The target is the SMP-LTD domain of a calcium-dependent lipid-binding protein from Arabidopsis thaliana. Its site combines a helical surface, where hydrophobic side chains lie among charged ones, with neighboring strand and loop residues.

Target sequence: AFEQVKWLNKLLSKMWPYIAEAATMVIRDSVEPLLEDYRPPGITSLKFSKLTLGNVAPKIEGIRVQSFKEGQVTMDVDLRWGGDPNIVLGVTALVASIPIQLKDLQVFTVARVIFQLADEIPCISAVVVALLAEPKPRIDYTLKAVGGSLTAIPGLSDMIDDTVDTIVKDMLQWPHRIVVPIG

The starting design is a 69-residue minibinder: MSEKERLIFIKRQLADAFRRRAESLKEQIDKVDPDSKESRYLKADYKLFKGFEEIFEEEAEEIEEELEQ

Computed backbone of the complex, before any changes:
């Protein structure tokens, strides 16, 4: 119970650099088309100047077994991530550049893990991981314009809202299936 | 078999599972439009599972070195 949660958190921390790199690839793909489409007249560059998810992994805060079915175990995993991300959007207009930093990020989400069972060691034939759309992931953050004002950029708030929505949507749609060898 | 020998076996089985998943993803990548969203998900998963393979292989190697002088 409590000891298993600590062990899983240690494993998650070890896996995090690889998870973060993969997630960064997906996030960039979700946002780059929006940035190109959104770039209004007067803006010469609108792109991530920094996009890293940092070294601090999400923490598993709770586990619930949702079902036992023949050949399958389903559990829900509560995840909290505050981490140490470094996410900066560079907005360049004419000769000026205004970095917009995302600060104090907190993400609360539920992952569903489905174990497909087998009679042979290691007794698990597949693991499917997905983020649940219900409850909706909660993402809290603060935006800071360095050397400028957020209100100086028309439509910025809407663009950021769209970006966050796109990231969440794409993460919810990213399929995960791990096939474990039998015998 | 000692506890350490069993742990080496398990970790290499996990590494093998992640390697096979990565190889399957690579084959799928070859069959899709390289500019598609699907291709990008597959490539991200490929890198992910190659990383997981390396984690467990390295852990197995560390334990094996502890057994050997």
């Amino acid at each position: 119970a409590f000891e298993q949660v600590k062990w899983l958190n240690k494993l998650l921390s070890k896996m995090w650099p690889y998870i973060a790199e993969a997630a960064t690839m997906v996030i960039r793909d979700s946002v780059e088309p929006l940035l190109e489409d959104y770039r209004p007249p007067g803006i010469t560059s609108l792109k991530f100047s920094k996009l890293t998810l940092g070294n601090v992994a999400p923490k598993i805060e709770g586990i619930r077994v949702q079902s036992f079915k023949e050949g399958q175990v389903t559990m829900d995993v509560d995840l909290r991530w505050g981490g140490d991300p470094n996410i900066v959007l560079g907005v360049t207009a004419l000769v000026a550049s205004i970095p917009i930093q995302l600060k104090d990020l907190q993400v609360f989400t539920v992952a569903r893990v489905i174990f497909q069972l087998a009679d042979e060691i290691p007794c698990i034939s597949a693991v499917v991981v997905a983020l649940l759309a219900e409850p909706k992931p909660r993402i809290d953050y603060t935006l800071k314009a360095v050397g400028g004002s957020l209100t100086a950029i028309p439509g910025l708030s809407d663009m950021i809202d769209d970006t966050v929505d796109t990231i969440v949507k794409d993460m919810l749609q990213w399929p995960h299936r791990i096939v474990v060898p039998i015998g | 078999m000692s506890e350490k020998e069993r742990l080496i076996f398990i970790k290499r089985q996990l590494a093998d599972a992640f390697r096979r998943r990565a190889e399957s993803l690579k084959e799928q990548i070859d069959k899709v439009d390289p500019d598609s969203k699907e291709s990008r998900y597959l490539k991200a998963d490929y890198k992910l599972f190659k990383g997981f393979e390396e984690i467990f292989e390295e852990e197995a190697e560390e334990i094996e070195e502890e057994l050997e002088q």

All structures and binding effects described here are computed, and none has been measured.

## R21Y, D45F, F49Y and G51I

What happens when the binder takes R21Y in helix 1 and D45F, F49Y and G51I in helix 2? The mutant scores far below the start. Originally, binder R21 hydrogen-bonds to the target's R177 backbone and D45 to target W174, while F49 rests against target I178. The mutant cannot be placed reliably, so no single replacement can be blamed.

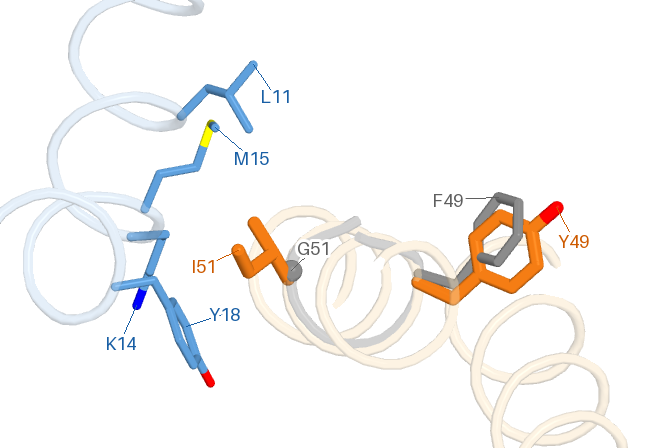
G51I and F49Y are overlaid near target L11, K14, M15 and Y18, with old side chains gray, new ones orange and target residues blue. Here and below, any dashes link polar atoms that lie close in one sampled model; only those that persist from model to model count as bonds in the text.

## R40Q

Does R40Q, in helix 2, make a difference? Computed binding stays about level, and the start remains the working design. Arginine's salt bridge to target D29 gives way to a glancing contact with target M25. The binder shifts toward target I121 and P122, which may offset the loss.

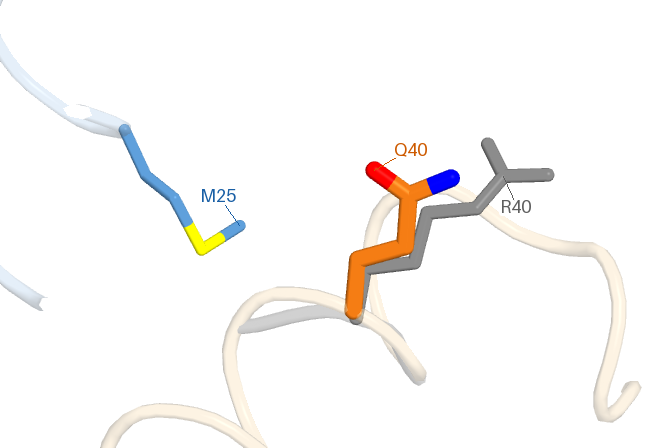
R40Q is overlaid beside target M25.

## D45V

How does D45V fare? It ranks lower. Aspartate packs against and hydrogen-bonds to target W174, whereas valine finds no lasting partner and the binder shifts. Valine's side chain cannot hydrogen-bond, a plausible reason for the drop.

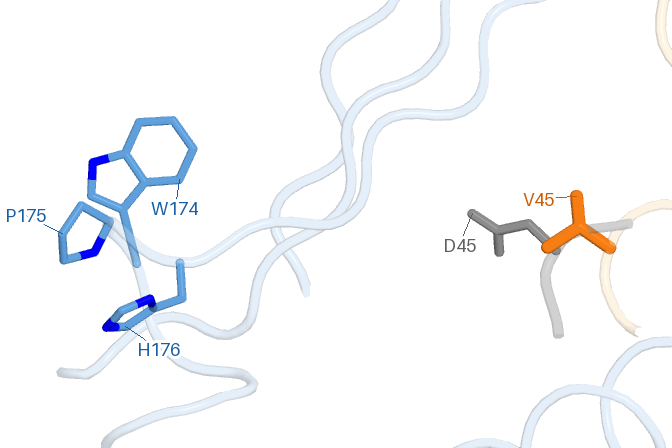
D45V appears with target W174, P175 and H176.

## A17M, F18I, R21D and Y41R

What about combining A17M, F18I, R21D and Y41R? The calculation strongly disfavors this mutant. The original helix 1 residues meet target P181, I178 and R177, and binder Y41 lies against target V26 and W174. Charge may suit that last spot poorly, but there is no dependable structure to check.

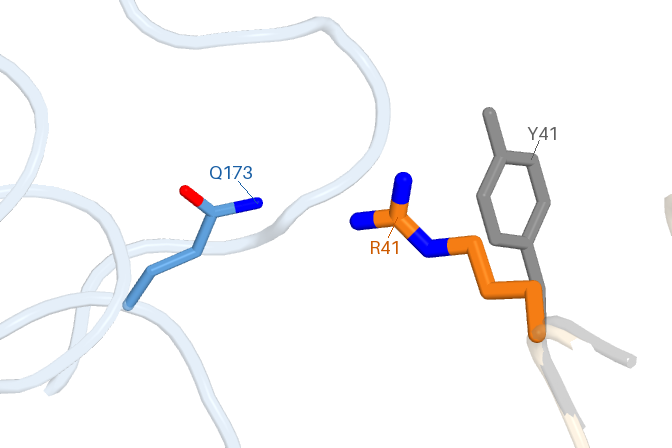
Y41R is overlaid near target Q173.

## R21W, R40N, Y41L and I55Q

Where do R21W, R40N, Y41L and I55Q leave the design? Computed binding falls steeply. The side chains that bonded to target R177, D29 and D170 are gone, and polar glutamine replaces an isoleucine nestled against target K14, M15 and Y18. Any of these could matter, as the new arrangement is uncertain.

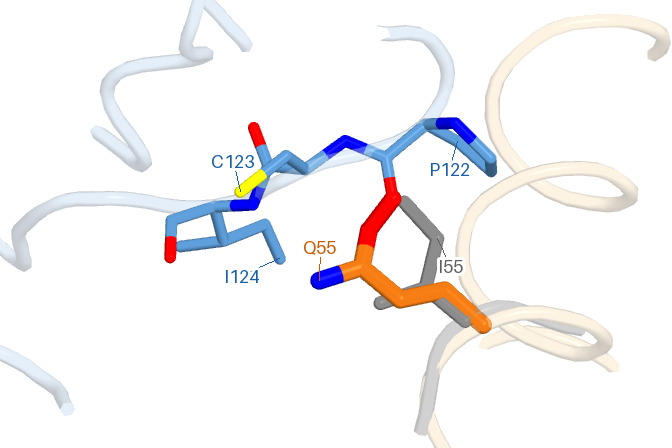
I55Q is overlaid near target P122, C123 and I124.

## G51F

What does G51F do alone? It ranks far lower, with no convincing placement on the target. The helix 2 glycine only grazes target Y18, so there may be too little room here for a ring.

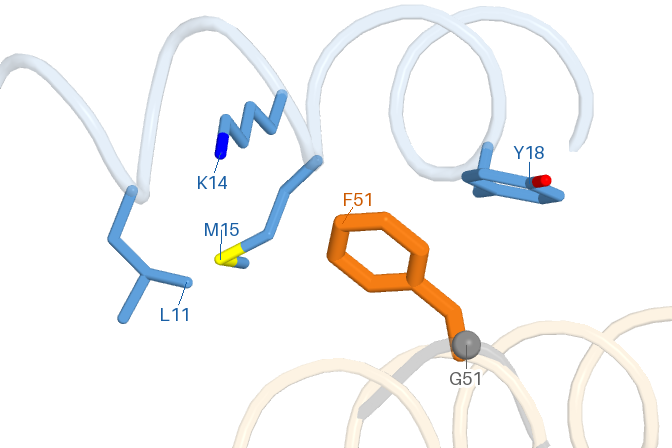
G51F is overlaid near target L11, K14, M15 and Y18.

## A17I, Y41D, G51Y and E59N

How do A17I, Y41D, G51Y and E59N perform together? They score below the start. Binder position 41 loses its hold on target V26 and W174, and position 59 its salt bridge to target K14. The binder docks differently, with I17, Y51 and N59 meeting target S30, H176 and D170 respectively. These new contacts apparently do not repay the losses.

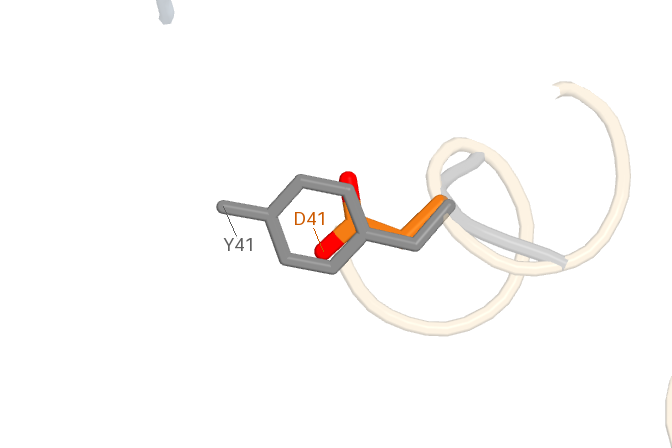
Y41D is overlaid with no target residue close enough to draw.

## Q13H, R21I, R40Q and G51A

What follows from Q13H, R21I, R40Q and G51A? The mutant ranks far lower and has no trustworthy docked structure. Binder Q13 and G51 originally only brush the target, while R21 bonds to its backbone. Since R40Q alone is neutral, the other replacements or their combination probably account for the fall.

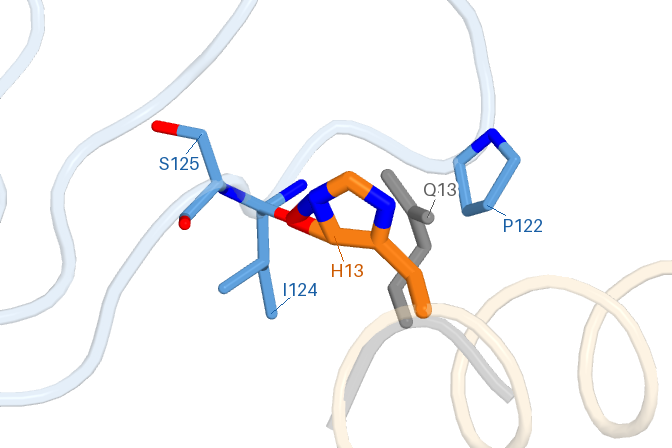
Q13H is overlaid near target P122, I124 and S125.

## A44V

Does A44V, in helix 2, change the ranking? Yes, it ranks higher and becomes the working design. Alanine touches target A22, M25 and W174, and valine keeps A22 and M25. The binder shifts, giving up bonds to target R177 and D170 while its F9 reaches target I121. The larger hydrophobic side chain may seat better on the target helix, although the shift could also contribute.

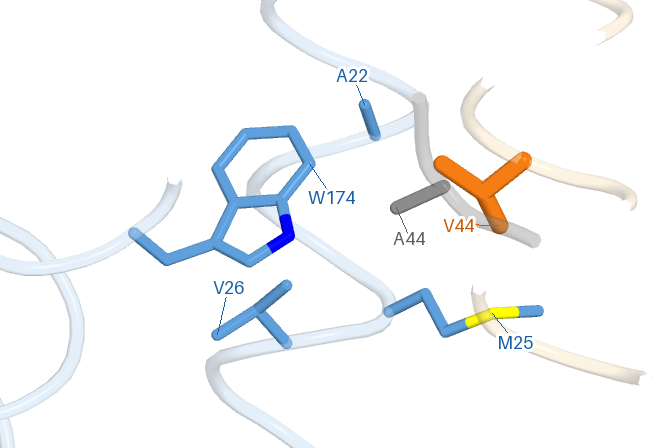
A44V appears with target A22, M25, V26 and W174.

## K11L

What does adding K11L in helix 1 do? Computed binding goes up sharply, and the replacement is kept alongside A44V. Lysine has no stable partner, but leucine packs against target W7. Binder L7 and E59 also engage that tryptophan, by packing and hydrogen bonding respectively. A nonpolar neighbor probably suits the broad ring better than a flexible, charged one.

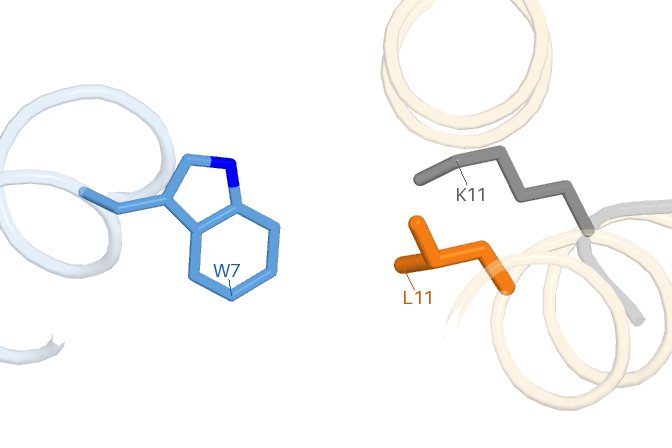
K11L appears beside target W7.

## E61N

Does E61N matter? It scores about the same as the working design and is not kept. Neither side chain makes steady contact with the target from this helix 2 position, which fits the result.

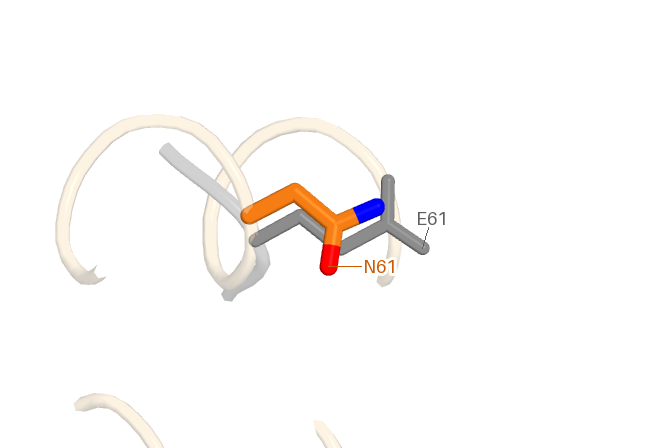
E61N appears with no target residue close enough to draw.

## F56H

How does the calculation treat F56H? It slightly disfavors it, so phenylalanine stays. That helix 2 ring covers target L11 and M15, whereas the smaller, more polar histidine retains only M15. Reduced hydrophobic contact may explain the small cost in this design.

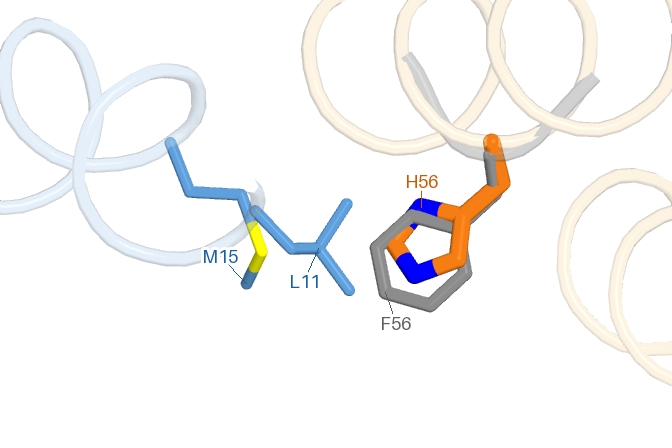
F56H appears with target L11 and M15.

## K37G

What is the effect of K37G? The ranking hardly moves, and lysine is retained. Glycine removes the salt bridge that binder K37 now makes with target D29. That pairing may be worth little, or new packing elsewhere, including binder Y41 against target V26, may compensate.

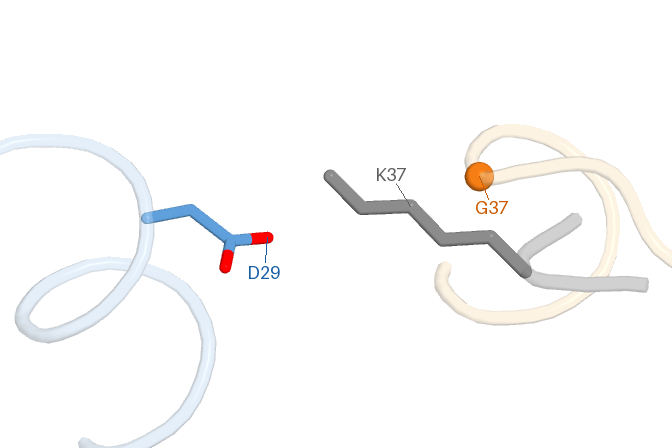
K37G appears beside target D29.

## L14F, K47R, L48M and F49Y

How do L14F, K47R, L48M and F49Y compare with the working design? They score slightly above it, and all are carried forward. Binder L14 touches target I182, while the larger F14 also reaches P122 and I124. Binder F49 has no steady contact by now, but Y49, with its added hydroxyl, hydrogen-bonds to the target's P181 backbone. Binder R47 preserves the salt bridge to target E21 while losing lysine's packing, and M48 stays on target Y18. The gain belongs to the group, since none of these replacements is tried alone.

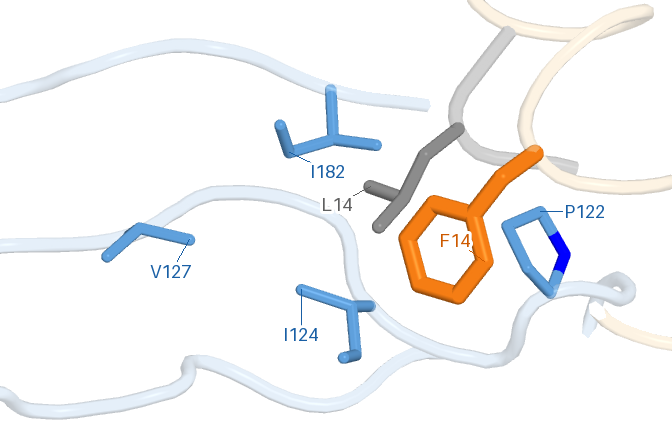
L14F appears with target P122, I124, V127 and I182.

## F56H in a new setting

What does F56H do to this updated design? Computed binding is essentially unchanged, and the replacement is not adopted. Histidine again keeps target M15 and loses target L11, suggesting that the latter contact is worth little.

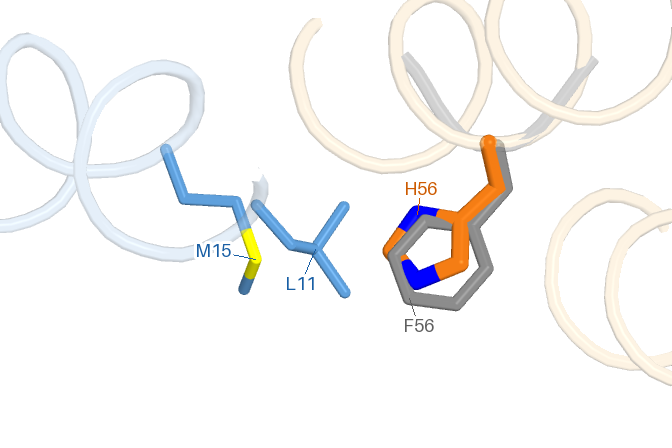
F56H is shown beside target L11 and M15.

## F56I

How does F56I rank? It comes out about even, so F56 remains. Isoleucine likewise holds target M15 without target L11, which suggests that an aromatic ring is not essential here.

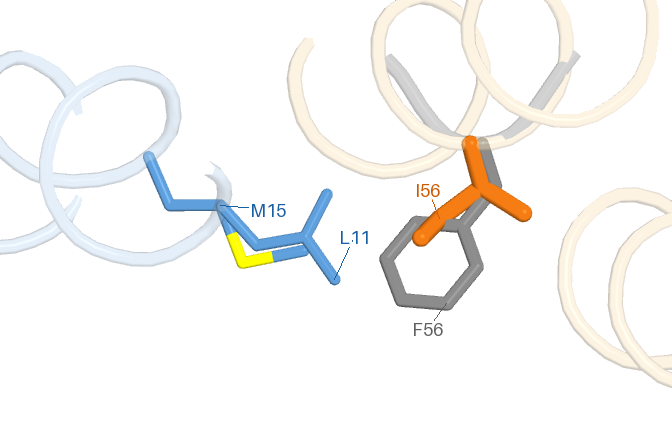
F56I appears with target L11 and M15.

## What the predictions favor

The best design carries K11L, L14F, A44V, K47R, L48M and F49Y. It ranks far above the start, and its interface is predicted with confidence.

Final sequence: MSEKERLIFILRQFADAFRRRAESLKEQIDKVDPDSKESRYLKVDYRMYKGFEEIFEEEAEEIEEELEQ

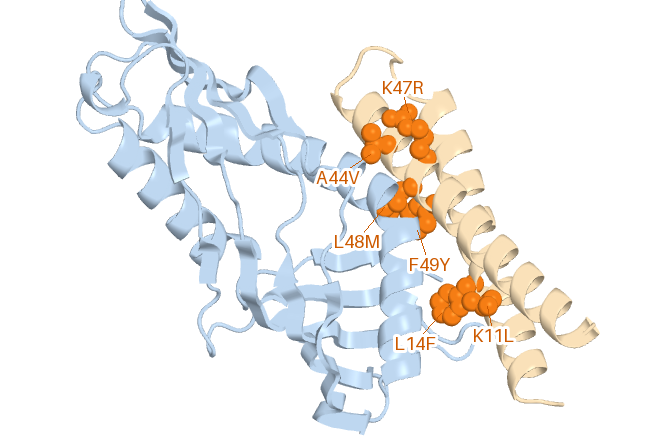
The final complex shows the target in pale blue and the binder in pale orange, with side chains that differ from the start as orange spheres.

The predictions most clearly favor leucine at binder position 11, against target W7, and valine at 44, against target A22 and M25. Binder M48, F52, I55 and F56 extend the hydrophobic face over target L11, M15, Y18 and I19, with some freedom at position 56. An aromatic residue at binder 14 against the target's loops and a hydrogen-bonding tyrosine at 49 have weaker support, as parts of a slightly favored group.

Complementary charges border this packing. Binder E59 and E62 pair with target K10 and K14, binder R47 with target E21, and binder K37 and R40 with target D29, although K37 and R40 each seem dispensable where replaced alone.

In the starting design, the calculation argues against phenylalanine at binder 51 and against exchanging the hydrogen-bonding D45 for valine. It also disfavors every combination tried that replaces binder R21 or Y41. Overall, it prefers added hydrophobic contact that leaves the main helical packing in place.